# Recognizing a mixed surface on a Haloarcula STAS/SEC14 domain protein

A surface that mixes charge with exposed hydrocarbon poses a double problem: a partner must cover nonpolar groups without stranding charged ones away from water. The site studied here, on a STAS/SEC14 domain-containing protein from an unclassified Haloarcula, sets glutamate-bearing loops beside helices carrying both lysines and hydrophobic residues.

Target sequence: MSATESVQNWDVRIEDNTVVVELPENIKFDQQTGEKINQQFFVATGQTHVESVLTLLRVEEPLSSGLFEEVKRGANKAAVDGATRWAIYFQEKIKGMAFESNIEGLETKVFENEQRARDWVY

Starting binder, a helical miniprotein of 84 residues: SKKEDKKIKKLIKKIIKEFRKDVRENSPGITDANVDETEDFLMSKRRRKILSGRSPKELKETILGYVPEAAYAFKSKAEKAAAQ

Predicted complex (target, then binder):
Amino acid sequence: MSATESVQNWDVRIEDNTVVVELPENIKFDQQTGEKINQQFFVATGQTHVESVLTLLRVEEPLSSGLFEEVKRGANKAAVDGATRWAIYFQEKIKGMAFESNIEGLETKVFENEQRARDWVY
Amino acid sequence: SKKEDKKIKKLIKKIIKEFRKDVRENSPGITDANVDETEDFLMSKRRRKILSGRSPKELKETILGYVPEAAYAFKSKAEKAAAQ
């Protein structure tokens, strides 16, 4: 078993009507990780009571172009599954803007305050 | 934090200089003000703290990784509309 498989510190979960994707400060946010997240994300957005998405974007490392392709795939699936809103909490504006740029087909907003992001989608 | 922090600042300035040159030549939708904002982001206390303690190679690669991220964040509405 490789050492890279022993560390997963991101999370995908459903809270009420919202799929929450939590991306911690120390994640290496590359395409492979985005693909793994999407596998869980696709199952979560497929649940019938899901109406929205919340991303907690705490990532400190640079966001890769391969990740952006996975965000686009996620947005398409969420829209097809009927989600209408995607909130993004950012710690740094440039990261929030870069992430948001890849989401189409839903109403999307970026927030510098986590509670306001939650209020908007719950 | 100390002399390392000065080295980090120097490297950021070098990379931002190259980014500014590139956007002036190749990216009409990204303004000098956007490049200034990217420099401010990299120069922030938080970013310099995160960069601290990295090897010289890792430091350079990480700072360079933020350049495409910033470029993507600042793509003009016209560029985004044309891509649609």

All structures were computed, and every verdict on binding is a prediction from the modelled interface, not a measurement. Each design was made from, and compared with, the best so far, called the template. Residues belong to the binder unless assigned to the target.

## 1. K13S and Y72F

K13, in helix 1, had no steady target contact. Y72, in helix 4, lay against target F68, A98, S101 and N102, hydrogen-bonding to the last. Predicted binding was about the same, so the template stood. S13 stayed clear, while F72 kept the packing on target F68, A98 and N102, suggesting that the ring mattered more than its hydroxyl.

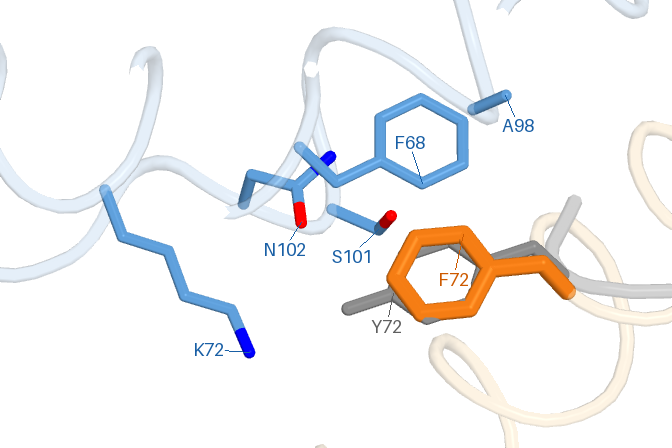
Y72F among target F68, K72, A98, S101 and N102, with the old side chain gray, the new one orange and target residues blue. Here and below, any dashes link polar atoms that lie close in one sampled model; the text follows the consensus of the predictions, so the two can differ.

## 2. P68E

P68 sat in helix 4 without a lasting hold on the target. The design was predicted to bind better and became the template. E68 made no steady contact either, and Y66 left target E61, so contacts did not explain the gain. Removing proline may have favored a regular helix.

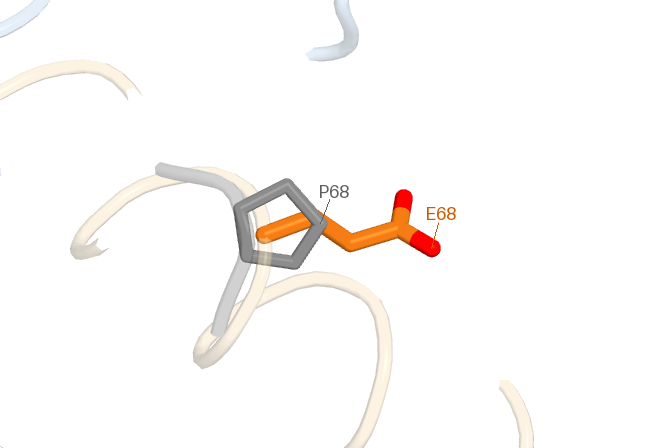
P68E, with no target residue near enough to draw.

## 3. T38F and G65D

T38, in helix 2, grazed target I94, and G65, in helix 4, grazed target P62. By the model, this design was less likely to bind. Both replacements packed against those same neighbors and E68 hydrogen-bonded to target S65, but Y72 lost its bond to target N102. Either added bulk may have unsettled the fit.

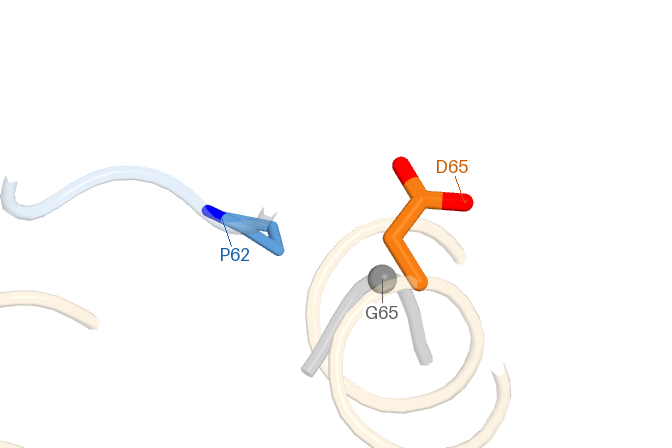
G65D beside target P62.

## 4. Y66F

Y66, in helix 4, rested on target P62 and hydrogen-bonded to the backbone of target E60. The prediction hardly moved. F66 gave up the bond but lay against target E61 and P62, so ring packing apparently sufficed.

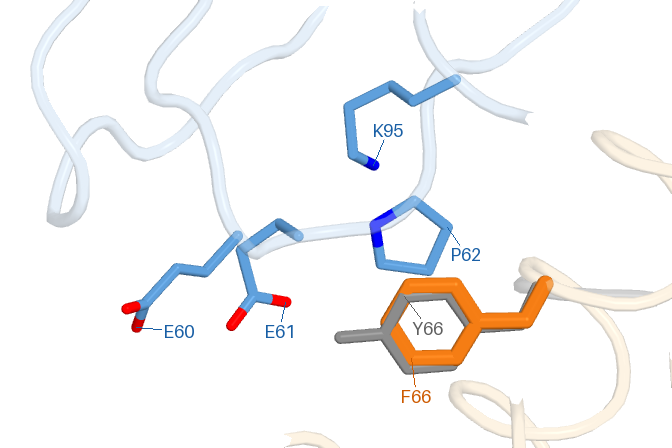
Y66F with target E60, E61, P62 and K95.

## 5. R54S

The loop residue R54 formed a salt bridge with target E61. Binding was predicted to be essentially unchanged. S54 fell out of contact, E69 gained packing on target P62, and F41 left target I94. The bridge seemed dispensable, as solvent-exposed ion pairs often are.

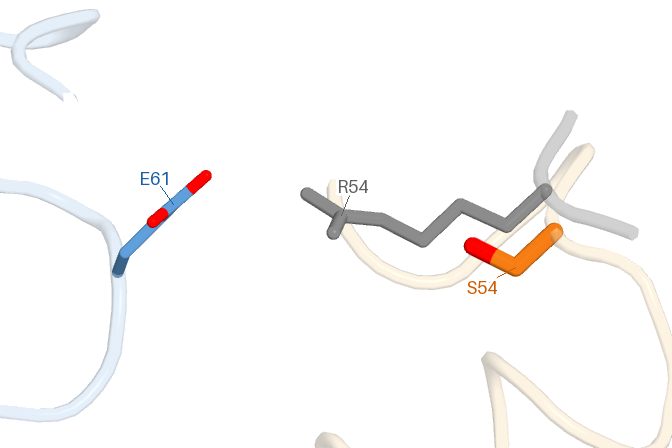
R54S near target E61.

## 6. E37Y and F74L

E37, in helix 2, paired with target K93, while F74, in helix 4, covered target I94 and M97. The design was predicted to bind far worse. Both new residues touched target I94, but the ion pair and position 74's contact with target M97 disappeared. R46 and R47 also lost hydrogen bonds, to target Q91 and E60. Either edit could have contributed.

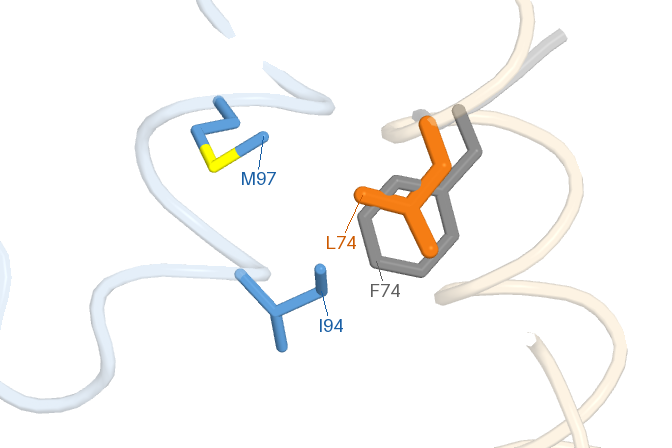
F74L beside target I94 and M97.

## 7. A73M and K80F

In helix 4, A73 nestled against target M97 and A98, and K80 hydrogen-bonded to the backbone of target S101. The model rated this design much less likely to bind. M73 met target I94 and M97, F80 made no steady contact, E37 lost its salt bridge, and R47 approached the like-charged target K95. Methionine may have been too long for the alanine's space, though it was not tested alone.

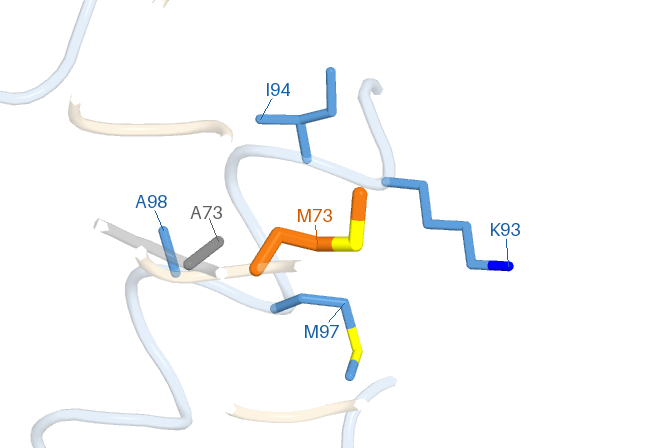
A73M among target K93, I94, M97 and A98.

## 8. F74I

The F74 ring spanned target I94 and M97. With isoleucine, the design was predicted to bind worse. I74 held neither residue, E37 parted from target K93, and R47 again neared target K95. The shorter, branched side chain probably could not reach the hydrophobic patch.

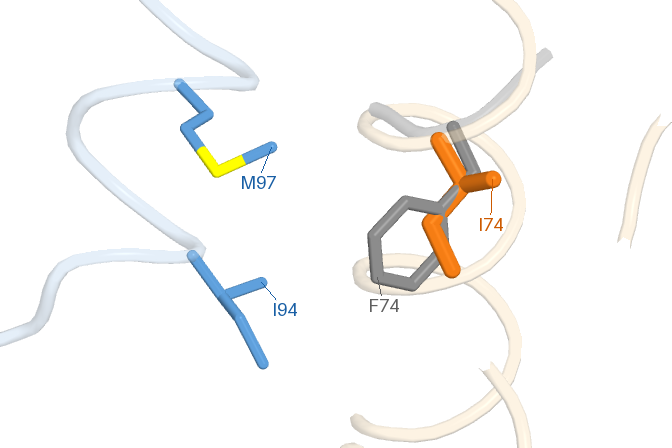
F74I with target I94 and M97.

## 9. E37F and K80T

These edits removed the partners of target K93 and the target S101 backbone. The design came out less likely to bind in the model. T80 lost contact, and F37 settled on target I94 while F74 left it. The two rings may have competed, although the threonine's share was unresolved.

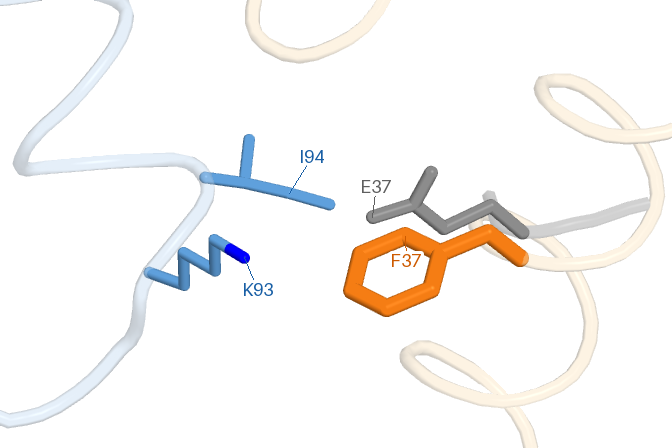
E37F beside target K93 and I94.

## 10. E58Y and F74W

E58, in helix 4, stood clear of the target, whereas F74 lay on target I94 and M97. Predicted binding stayed level, and the template was retained. Y58 remained clear and W74 kept both partners, consistent with a need for a large aromatic face at 74.

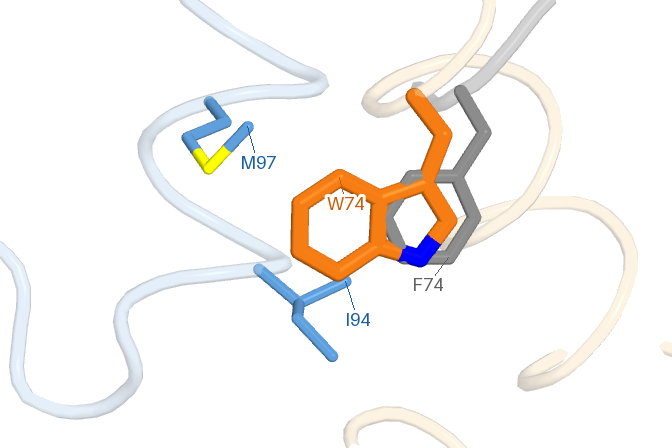
F74W with target I94 and M97.

## 11. I50R and S76A

I50, in helix 3, leaned on target E60, and S76, in helix 4, brushed target S101. Predicted to bind better, this design became the template. R50 kept the packing, paired with target E61 and hydrogen-bonded to the backbone of target E25; A76 still only brushed its neighbor. R47 gained a salt bridge to target E60 while R46 lost one to target E92. Arginine plausibly suited the acidic loop, but alanine's preference for helices may also have helped.

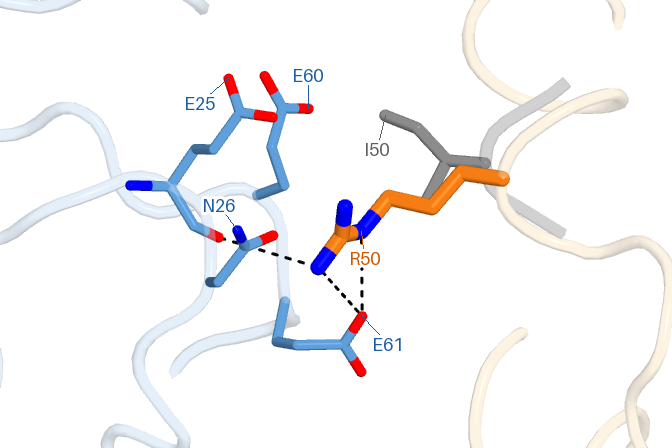
I50R among target E25, N26, E60 and E61.

## 12. Y72D

Y72 covered target F68, A98 and N102, with a hydrogen bond to the last. The design was predicted to bind far worse. D72 merely skimmed target F68, and K77 left target M97. A short carboxylate was probably a poor substitute for a ring over this largely nonpolar surface.

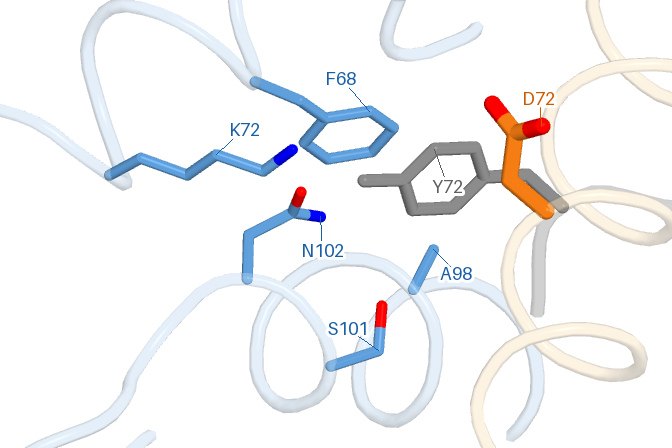
Y72D with target F68, K72, A98, S101 and N102.

## 13. Y66H

Y66 still bonded to the target E60 backbone and rested on target P62. By the model, the design was about as likely to bind as the template. H66 kept only the proline contact, again suggesting that the hydrogen bond was optional.

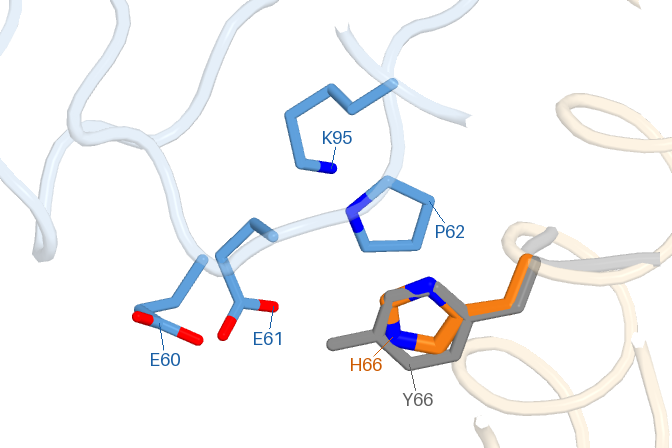
Y66H with target E60, E61, P62 and K95.

## 14. R47V

R47, in helix 3, held target E60 through both its carboxylate and its backbone. The design was predicted to bind better and replaced the template. V47 made no steady contact, but R50 left target E61 to take over both interactions and pair with target E92 as well. Removing one arginine may have freed its neighbor to sit more favorably.

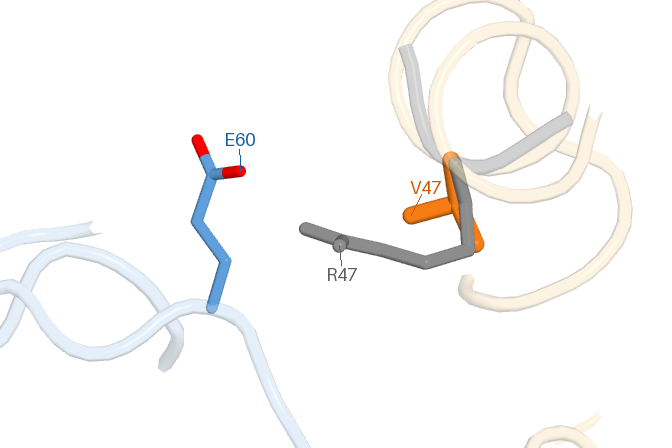
R47V near target E60.

## 15. E37F

E37, the partner of target K93, was now edited alone. The result was a design predicted to bind worse. F37 exchanged the salt bridge for packing on target I94. The lost ion pair, the added bulk or both could have been responsible.

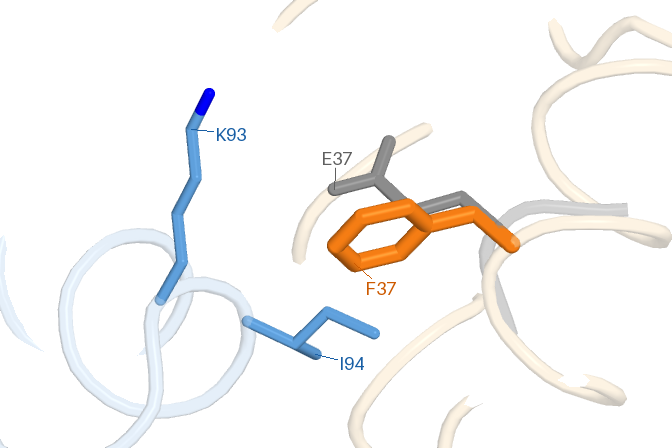
E37F with target K93 and I94.

## 16. E37S and Y72H

E37 paired with target K93, and Y72 lay across target F68, A98 and N102. The model saw little difference, and the template stayed. S37 only grazed target I94, while H72 packed on target F68 and A98 and hydrogen-bonded to target S101 and N102. Unless histidine compensated, the salt bridge was expendable, which would point to bulk as the trouble with aromatics at 37.

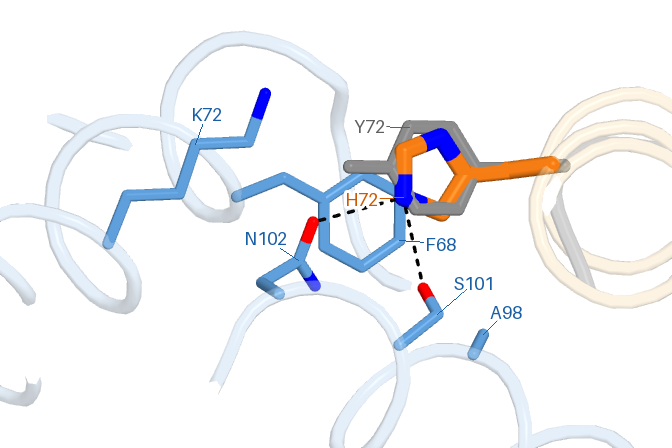
Y72H among target F68, K72, A98, S101 and N102.

## 17. F74A

This edit cut away the ring covering target I94 and M97. The design was far less likely to bind, by the model. A74 reached neither residue, and E37 lost target K93. A methyl group presumably left the patch uncovered.

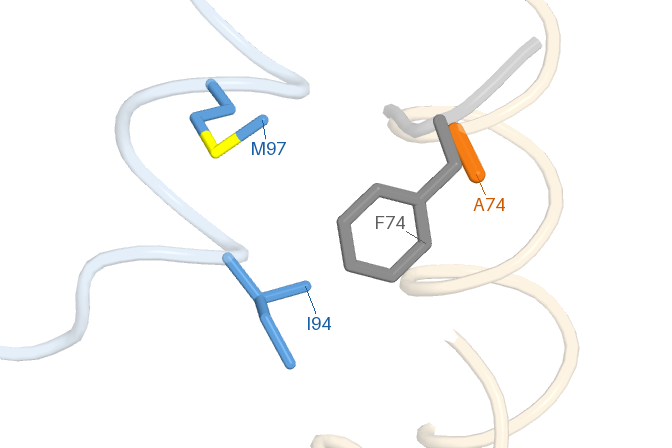
F74A with target I94 and M97.

## 18. E69R

E69, in helix 4, packed against and paired with target K95, and hydrogen-bonded to the backbone of target L63. Predicted binding was far worse. The design could not be placed with confidence, so its contacts were unknown. Charge reversal probably set arginine against the lysine and forfeited the backbone bond.

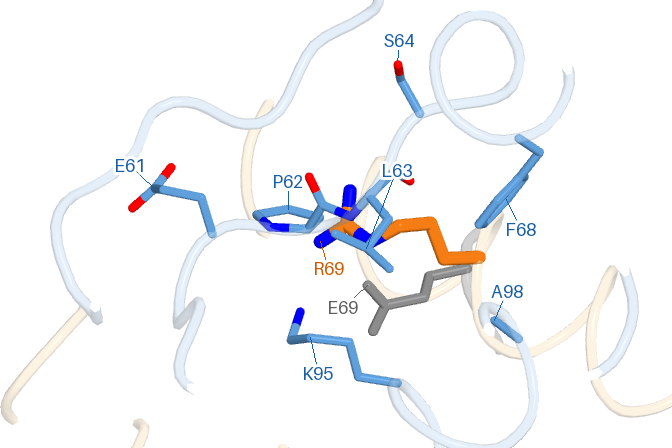
E69R laid onto the template's pose, with target E61, P62, L63, S64, F68, K95 and A98.

## 19. F74L

F74, resting on target I94 and M97, was this time changed to leucine alone. The design was predicted to bind worse. L74 held neither partner, and E37 again lost target K93. Hydrophobicity without an aromatic ring's reach seemed insufficient.

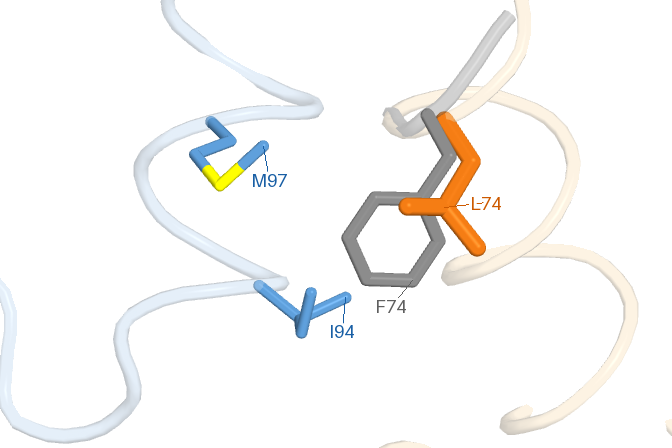
F74L with target I94 and M97.

## What this target wants from a binder

Design 14 was the best overall, carrying R47V, I50R, P68E and S76A. It had a confidently modelled interface and was predicted to bind far better than the starting binder.

Final sequence: SKKEDKKIKKLIKKIIKEFRKDVRENSPGITDANVDETEDFLMSKRVRKRLSGRSPKELKETILGYVEEAAYAFKAKAEKAAAQ

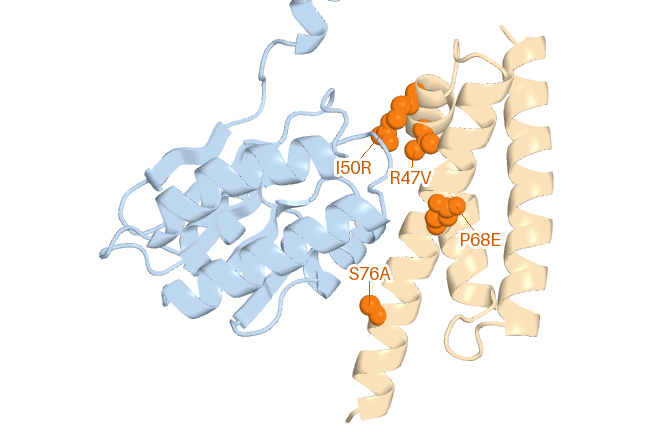
The final complex, with the target pale blue, the binder pale orange and side chains that differ from the start as orange spheres.

The predictions favored an interface carried chiefly by helix 4: phenylalanine or tryptophan at 74 over target I94 and M97, an aromatic ring at 72 over target F68 and A98, and glutamate at 69 facing target K95 and the L63 backbone. Less certainly, they favored a small residue at 73. At 66, every ring tried served against target P62.

At the acidic loops, they favored arginine at 50, engaging target E60 and E92, with valine instead of another arginine at 47. Glutamate was preferred to proline at 68 despite making no steady contact.

The predictions weighed against a positive charge at 69, aspartate at 72, aliphatic residues at 74 and bulky aromatics at 37.